# Mutating an antibody Fv against ferredoxin

Target, ferredoxin: MTEATASIEIDRAWCKCCYLCISVCPADVYARSDYIGERGVAVPLVARPEKCVRCGLCELMCPDMAVTVRDKTDKPRKKSGG

Starting Fv: VH: QVQLVQSGAEVKKPGSSVKVSCKASGGTFNYYAISWVRQAPGQGLEWMGWIIPIASYANYAQKFQGRVIITADESSNTAYMELNSLKSEDTAVYYCAKEGEYRDSSGYYLPSRALQIWGQGTMVTVSS VL: DIVLTQTPLSLPVSLGDQASISCRSSQSSSESYSYSSIHWYLQKPGQSPKLLIYKDSNRASGVPDRFSGSGSGTDFTLKISRVEAEDLGVYFCSQYDEYPRYTFGAGTKLELK

A model of the two together, with the target as the first chain:
Amino acid sequence: MTEATASIEIDRAWCKCCYLCISVCPADVYARSDYIGERGVAVPLVARPEKCVRCGLCELMCPDMAVTVRDKTDKPRKKSGG
Amino acid sequence: QVQLVQSGAEVKKPGSSVKVSCKASGGTFNYYAISWVRQAPGQGLEWMGWIIPIASYANYAQKFQGRVIITADESSNTAYMELNSLKSEDTAVYYCAKEGEYRDSSGYYLPSRALQIWGQGTMVTVSS
Amino acid sequence: DIVLTQTPLSLPVSLGDQASISCRSSQSSSESYSYSSIHWYLQKPGQSPKLLIYKDSNRASGVPDRFSGSGSGTDFTLKISRVEAEDLGVYFCSQYDEYPRYTFGAGTKLELK
């Protein structure tokens, strides 16, 4: 049983589907599907939240501020040097 | 099916700059990273950097930081790599390459993280 | 930085032979990456590299089943069960990671004896 350490949400009202989250996530949490959203483009989905390593890249880089990653244990995230 | 077509060969003098283009045809490259990889004669492959064209986000290998600029023009479906302050050791074939996808059992398109589609390469020769 | 060490650098074969190429990844400072993956490419003379295997063991579309990839941790292997003339060329392993995004091995030249 794989335990997720993070809760991940993409706010579809804000997301403009640039797919940066798919490209930058080192753990391949995000995916594309065939589902075409209300804006007429394929939406990015949270496909594998249990694989999240809590690096923060998706939140930092999302130009739409549509991605939220929360710590399920309420512990401070440990920052890697960059 | 997407194909990547690069600009033609170039001969440059030391200290000058080169800008290589990479045009996608038969589709778009908007969703996934385009990487630039070079290969000096008789040598291996060397990753230079990548761009996500729709986000205008680029990132560079440490070796090339400060000398390389990777850009994209979404309206022309073209990515560019500019290498400044050329030296003889920059003589190489320069490739653009697009990352690929695979479809998992749940029907998601996941990134393969592999360079699936390559341009034909652009020979850049730096000599005095 | 990540270093990929391929062995051998040159692999002379006869057609019909089995061939095996090794790729070993350094792990000096990559603990922030749980999901890095190894890919394999073939470059024939005068051509661009062509993807053979992605994510350690998955064959790319159109790649014959005589090619197989295996391995885990730091040690990975590409095998060719029966070498054909079209398989000759230089094989590169490559590692995807957060940064640098890609690293390449030095290559293994598969050539006729």
């Amino acid at each position: 049983m794989t335990e997720a350490t993070a809760s991940i949400e993409i706010d579809r009202a804000w997301c403009k589907c640039c797919y940066l989250c798919i490209s930058v996530c080192p753990a391949d949490v995000y995916a594309r599907s065939d589902y075409i959203g209300e804006r007429g483009v394929a939406v990015p989905l949270v496909a594998r939240p249990e694989k999240c390593v809590r690096c923060g890249l998706c939140e930092l880089m999302c130009p739409d501020m549509a991605v939220t990653v929360r710590d399920k244990t309420d512990k401070p995230r440990k920052k890697s040097g960059g | 099916q997407v194909q990547l077509v690069q600009s033609g060969a170039e001969v440059k003098k030391p200290g000058s700059s080169v800008k290589v283009s990479c045009k996608a045809s038969g589709g778009t490259f908007n969703y996934y990273a385009i990487s630039w990889v070079r290969q000096a004669p008789g040598q291996g492959l060397e990753w230079m950097g990548w761009i996500i064209p729709i986000a205008s986000y680029a990132n560079y290998a440490q070796k090339f930081q400060g000398r390389v600029i990777i850009t994209a023009d979404e309206s022309s479906n073209t990515a560019y790599m500019e290498l400044n302050s050329l030296k003889s050791e920059d003589t190489a074939v320069y490739y653009c390459a697009k990352e690929g996808e695979y479809r998992d059992s749940s029907g998601y398109y996941l990134p393969s993280r592999a360079l699936q589609i390559w341009g034909q390469g652009t020979m850049v020769t730096v000599s005095s | 930085d990540i270093v990929l060490t391929q062995t051998p650098l040159s692999l002379p074969v006869s057609l019909g032979d089995q061939a095996s190429i090794s790729c070993r990844s350094s792990q000096s400072s990559s603990e922030s990456y749980s999901y890095s993956s190894i890919h394999w490419y073939l470059q024939k003379p005068g051509q661009s590299p062509k993807l053979l295997i992605y994510k350690d063991s998955n064959r790319a579309s159109g790649v014959p089943d005589r090619f197989s990839g295996s391995g885990s941790g730091t040690d990975f292997t590409l095998k060719i069960s029966r070498v054909e003339a079209e398989d000759l060329g230089v094989y590169f392993c490559s590692q995807y990671d957060e940064y640098p995004r890609y690293t390449f091995g030095a290559g293994t030249k598969l050539e006729l004896k």

The Fv sat on a stretch of loops and short helix running from target C18 to D34, and also reached target L45, A47, R48, V53 and M61. In the heavy chain (HC), CDR-H2 faced target C18, L20 and S23, while the long CDR-H3 crossed a surface carrying target D28, R32, D34 and R48. The light chain (LC) met target S23, A27, D28 and V53.

All structures and binding outcomes here are computed predictions, and none was measured experimentally. Numbering is sequential along each chain, with no antibody scheme applied. Each variant was built on the baseline, meaning the best design up to that point, and compared with it.

## HC I52->N

HC I52, in CDR-H2, rested against target L20 and S23. With asparagine there, predicted binding was stronger, and this variant became the baseline.

HC N52 kept the L20 contact and hydrogen-bonded to target S23 and the backbone of C18 and Y19. An amide can pair with polar groups that isoleucine can only cover. That probably outweighed the contacts CDR-H3 lost with target S33 and D34.

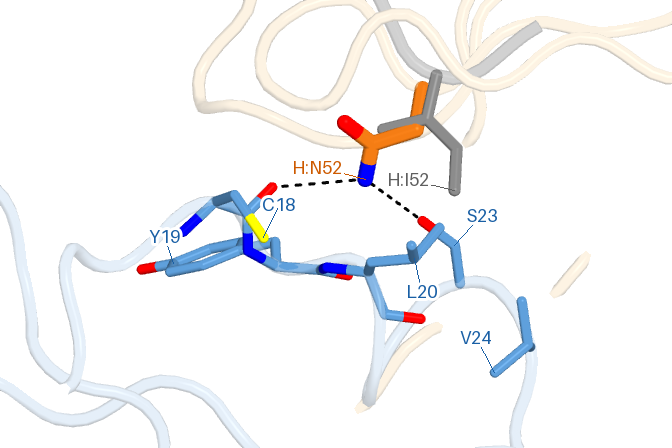
HC I52->N beside target C18, Y19, L20 and S23, with the old side chain gray, the new one orange and target residues blue. These views use one predicted model apiece and draw its polar contacts as dashes; some don't hold up in repeat predictions, and the text doesn't count them.

## HC Y57->W + HC Y102->F

HC Y57 in CDR-H2 lay on target L20 and M61, while HC Y102 in CDR-H3 only grazed target R48. The pair scored level with the baseline and was not kept.

Both replacements had the same partners as before, and HC Y31 picked up target R32. Exchanging one aromatic ring for another apparently changed little.

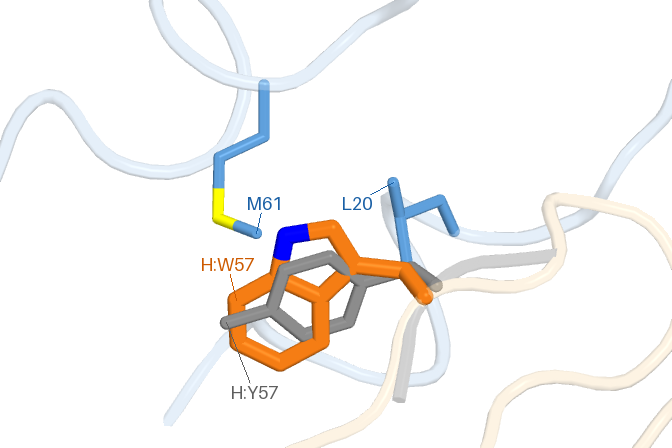
HC Y57->W with target L20 and M61.

## LC P100->L

LC P100, in CDR-L3, had no consistent contact with the target. Leucine left predicted affinity about where it was, so proline stayed.

The leucine reached target V24 and P26, but HC W50 lost V24 and LC R101 lost its hydrogen bond to the target S23 backbone. The gains and losses may have cancelled.

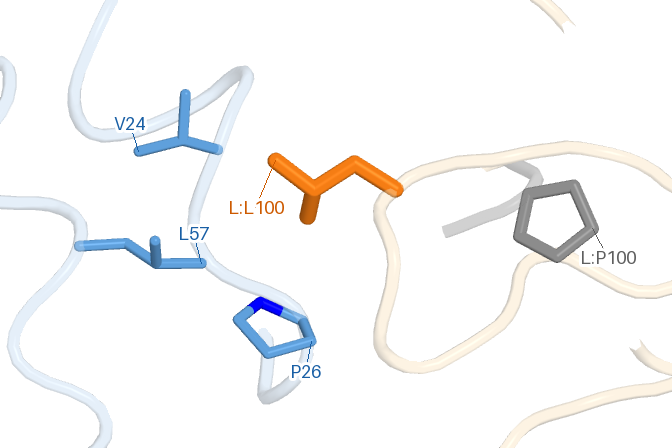
LC P100->L near target V24, P26 and L57, with the old binder overlaid on the new pose.

## HC A55->Q + HC P111->I

HC A55 in CDR-H2 was tucked against target C18 and L20, and HC P111 in CDR-H3 touched target I22 and D28. Predicted affinity fell sharply, and both mutations were dropped.

Glutamine traded target L20 for P63, and isoleucine retained only I22. Contacts with target S23, V24 and V53 were lost elsewhere, although CDR-H3 regained D34. A longer side chain at HC 55 may have fitted poorly, or a branched one at HC 111 may have disturbed the loop. This variant could not separate the two.

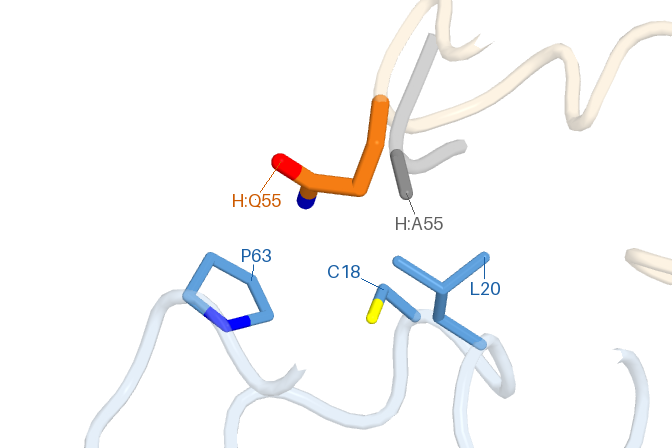
HC A55->Q with target C18, L20 and P63.

## HC E101->D + LC Y35->M

HC E101 in CDR-H3 formed a salt bridge with target R32, and LC Y35 in CDR-L1 covered target A27 and V53. The calculation had no clear preference, and the baseline stood.

The shorter aspartate still reached R32, which likely preserved the useful charge pairing. Methionine kept A27, lost V53 and made a main-chain hydrogen bond with target P26. Elsewhere, HC Y32 exchanged target I22 for R32, and HC R103 regained target D34, with no net benefit.

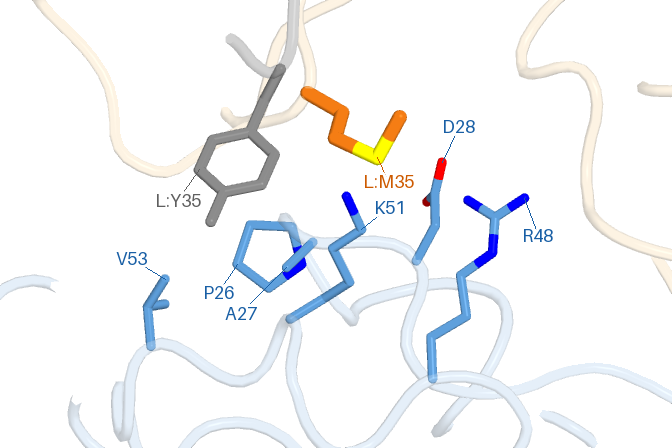
LC Y35->M with target P26, A27, D28 and V53.

## LC E98->V

LC E98, in CDR-L3, leaned on target P26. Predicted binding was essentially unchanged with valine, which was not carried forward.

Valine touched the same proline. The glutamate had no salt bridge to the target, so its charge was probably doing little there.

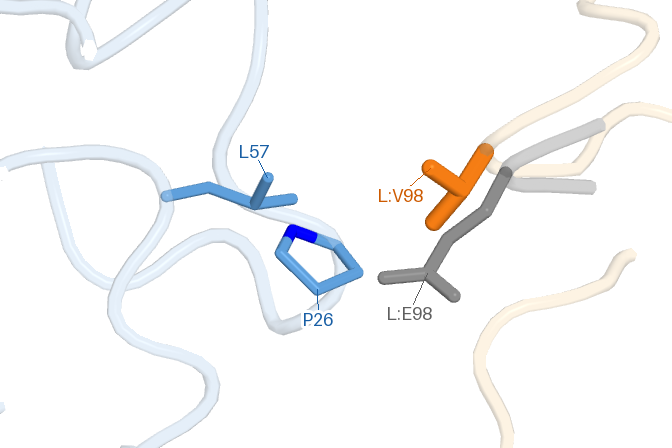
LC E98->V with target P26 and L57.

## HC Y57->W

This time HC Y57, the ring over target L20 and M61, was mutated alone. The variant scored about the same as the baseline, and tyrosine was retained.

Tryptophan covered the same residues, while HC I54 gained target Y19 and LC E98 gained target L57. Tyrosine seemed already large enough for this hydrophobic patch.

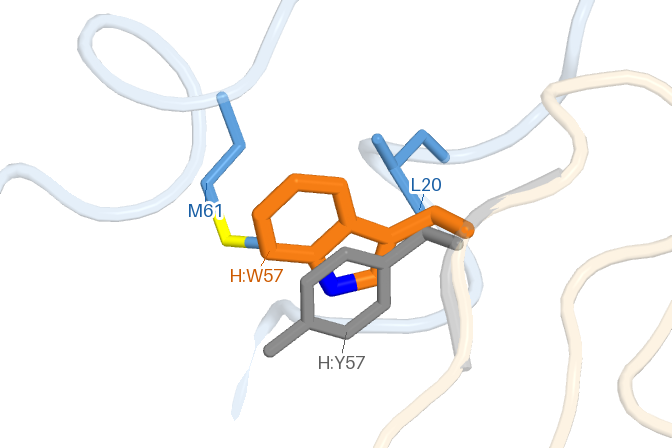
The single mutation HC Y57->W with target L20 and M61.

## LC Y35->F

This mutation removed the hydroxyl from LC Y35, which lay against target A27 and V53. Predicted affinity held steady, and the baseline was unchanged.

Phenylalanine made no lasting contact with the target. Together with the methionine variant, this suggested that the packing at LC 35 contributed little.

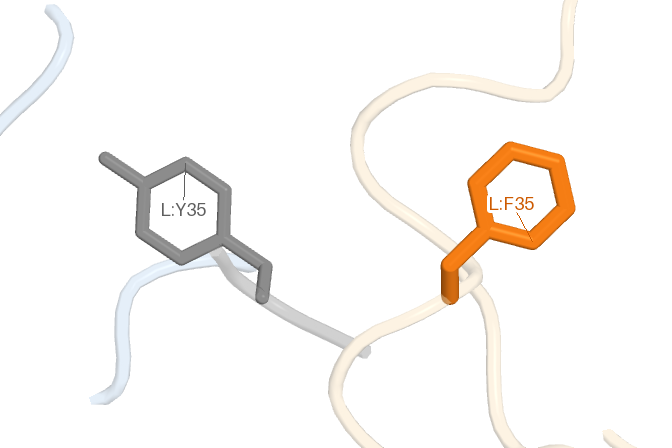
LC Y35->F, with the old binder overlaid on the new pose and no target residue near enough to draw.

## HC L110->Y + LC S32->N

HC L110 in CDR-H3 contacted target A31 and R48, whereas LC S32 in CDR-L1 had no regular partner on the target. The calculation favored the pair, and both mutations entered the baseline.

Tyrosine kept the leucine's contacts, added target A47 and hydrogen-bonded to R48. Nearby, HC R103 recovered its salt bridge to target D34, and HC Y108 shifted from target A31 to S33. LC N32 still did not engage the target. The tyrosine, offering both a broad ring and a polar tip, was therefore the likelier cause, though this variant alone could not establish that.

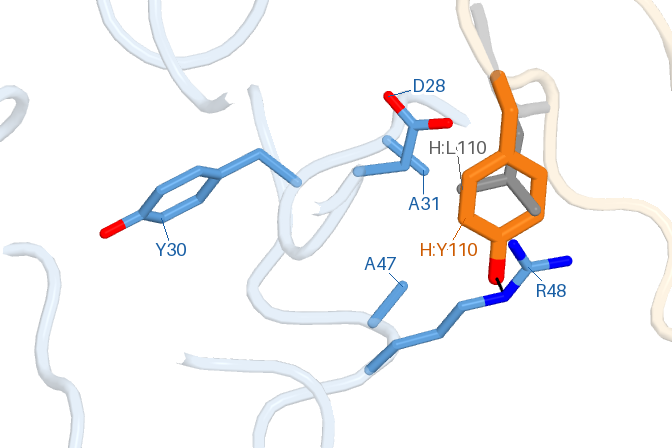
HC L110->Y with target A31, A47 and R48.

## HC N52->I + HC G100->S

HC N52 touched target L20 and hydrogen-bonded to S23 and the C18 backbone. HC G100 in CDR-H3 made no persistent target contact. Predicted binding was weaker with the two mutations, so neither was kept.

Isoleucine lay against target L20 and V24 without those hydrogen bonds, and HC A55 lost target C18. This agreed with the earlier gain from asparagine. The serine found no partner, but it could also have affected the loop's shape.

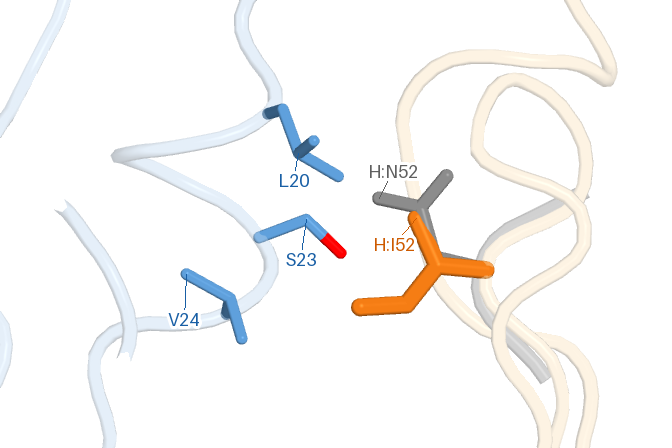
HC N52->I near target L20, S23 and V24, with the old binder overlaid on the new pose.

## HC A55->F

The methyl group of HC A55 sat against target C18 and L20. The phenylalanine variant scored below the baseline and was discarded.

The ring lost both contacts and met target P63, as glutamine had. The space beside C18 and L20 probably suited only a small side chain, with larger ones turning elsewhere.

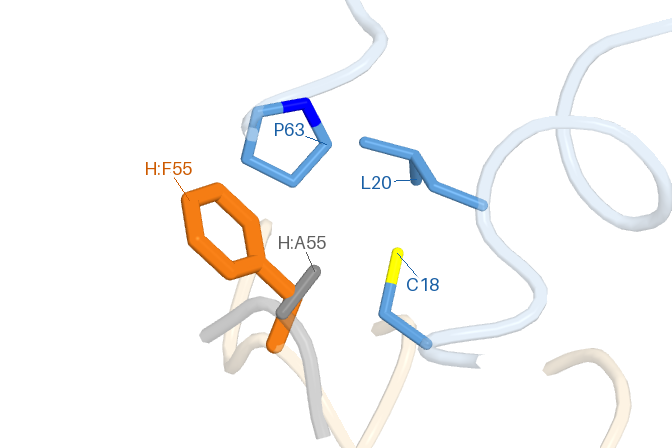
HC A55->F with target C18, L20 and P63.

## HC Y110->L

HC Y110 covered target A31, A47 and R48 and hydrogen-bonded to the arginine. When leucine was restored with LC N32 still in place, predicted affinity fell, so tyrosine stayed.

Leucine lost A47 and the hydrogen bond. HC Y102 also lost its bond to R48, and HC Y108 and Y109 let go of target S33. This reversion isolated the benefit of HC Y110, which may have helped position its neighbors as well as making its own contacts.

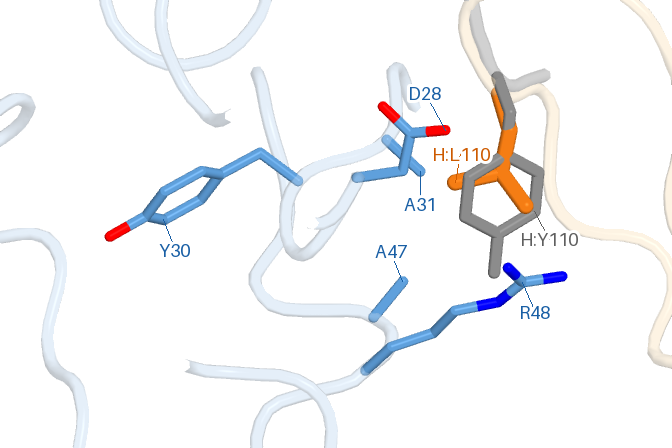
HC Y110->L with target A31, A47 and R48.

## HC R113->F

HC R113, in CDR-H3, hydrogen-bonded to the backbone of target I22, S23 and C25 and formed a salt bridge with D28. Phenylalanine was strongly disfavored by the calculation and was not adopted.

The ring only brushed those residues, and HC N52 lost its bond to target S23. Backbone carbonyls at the end of a helix, next to an aspartate, make a natural site for a positive hydrogen-bond donor. Phenylalanine supplied neither charge nor donors, which likely explained the large drop.

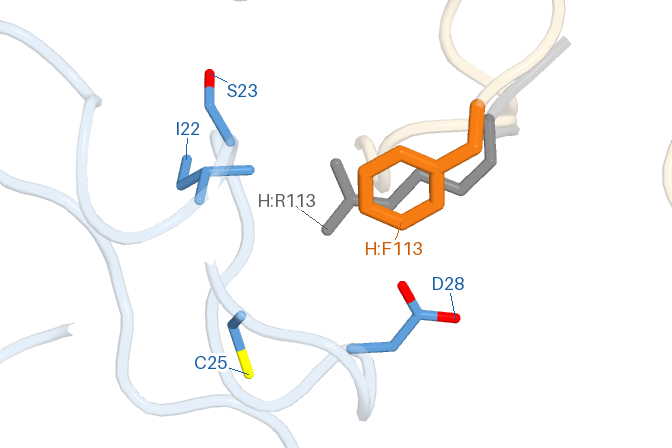
HC R113->F with target I22, S23, C25 and D28.

## LC R101->S

LC R101, in CDR-L3, donated a hydrogen bond to the target S23 backbone. Serine made no appreciable difference to predicted binding, and the baseline kept its arginine.

The bond disappeared, while LC P100 gained a contact with target V24. Unlike HC R113, this arginine had no salt bridge to the target, and its hydrogen bond appeared dispensable.

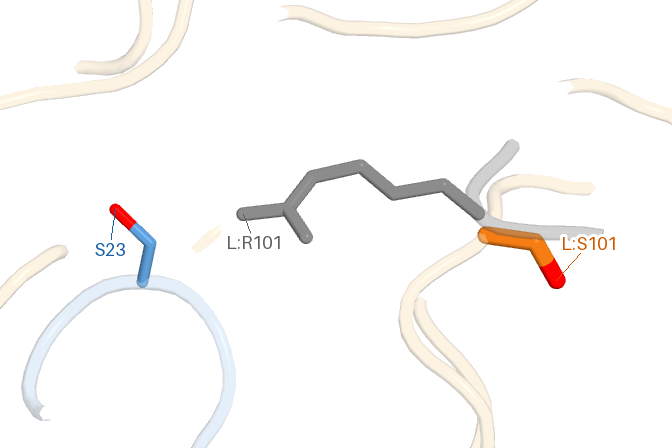
LC R101->S with target S23.

## HC R103->H + HC Y108->D

In CDR-H3, HC R103 paired with target D34, and HC Y108 lay across target S33, L45 and A47. Together the mutations were expected to reduce affinity, and they were left out.

Histidine lost the salt bridge, aspartate kept only L45, and HC Y31 came away from target R32 and A42. An earlier baseline had improved despite losing that salt bridge, so the missing ring was a plausible cause, but neither mutation was tested alone.

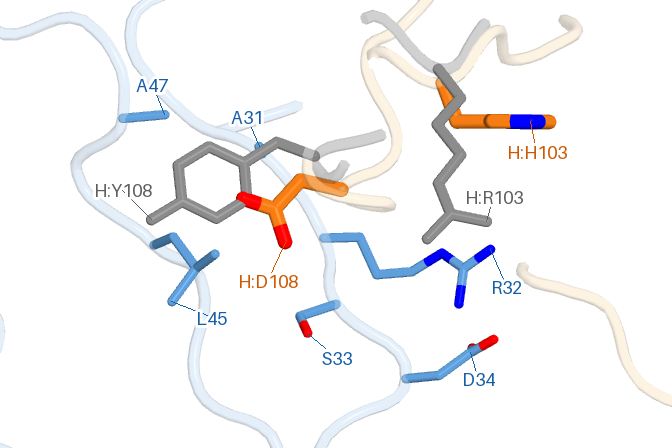
HC R103->H + HC Y108->D with target S33, D34, L45 and A47.

## HC P111->S

In this baseline, HC P111 touched target I22. The serine variant scored on a par with it and was not kept.

Serine had no stable target contact, so neither the proline ring nor its packing seemed essential. That pointed toward HC A55->Q as a cause of the earlier double mutant's drop, although isoleucine at HC 111 could have imposed a cost that serine did not.

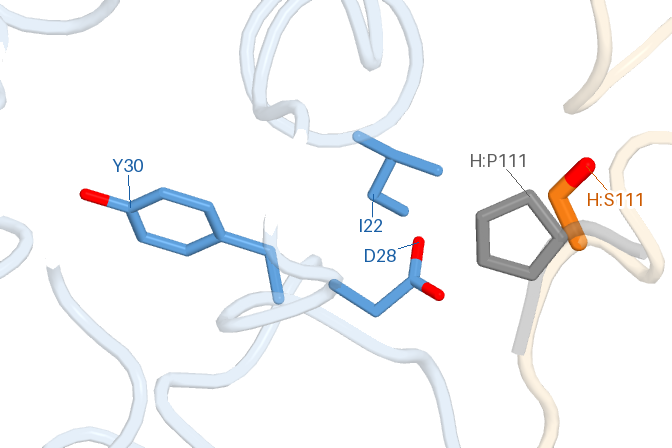
HC P111->S with target I22, D28 and Y30.

## The resulting design: HC I52->N + HC L110->Y + LC S32->N

The best design scored far above the starting Fv, and its interface was predicted with moderate confidence.

Final sequence: VH: QVQLVQSGAEVKKPGSSVKVSCKASGGTFNYYAISWVRQAPGQGLEWMGWINPIASYANYAQKFQGRVIITADESSNTAYMELNSLKSEDTAVYYCAKEGEYRDSSGYYYPSRALQIWGQGTMVTVSS VL: DIVLTQTPLSLPVSLGDQASISCRSSQSSSENYSYSSIHWYLQKPGQSPKLLIYKDSNRASGVPDRFSGSGSGTDFTLKISRVEAEDLGVYFCSQYDEYPRYTFGAGTKLELK

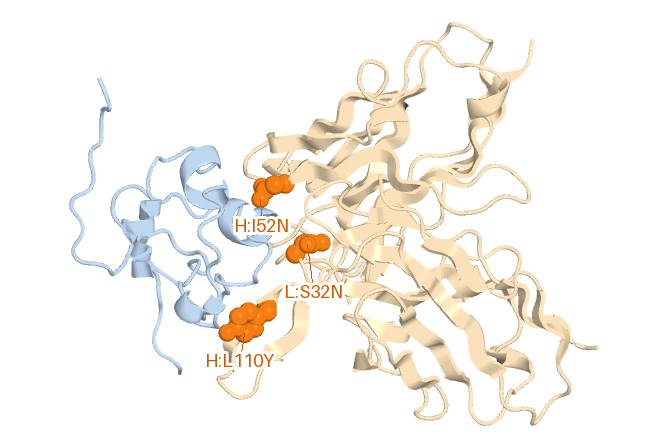
The final complex, with ferredoxin pale blue, the Fv pale orange and the mutated side chains as orange spheres.

## What this target wants from a binder

The predictions favored heavy-chain side chains that satisfied the target's exposed backbone. The clearest cases were arginine at HC 113, facing target I22, S23, C25 and the D28 carboxylate, and asparagine at HC 52, beside target C18 and S23. They also favored tyrosine at HC 110 against target A47 and R48, and a small residue at HC 55.

An aromatic at HC 108 and arginine at HC 103 were supported only as a pair. HC 57 accepted tyrosine or tryptophan, and HC 101 either acid, though no other chemistry was tried at those positions. The tested light-chain positions appeared tolerant, and LC N32 was carried along without evidence of its own benefit.

The calculations argued against bulk at HC 55, hydrophobic replacements for the hydrogen-bonding residues at HC 52, 110 and 113, and giving up HC R103 and Y108 together.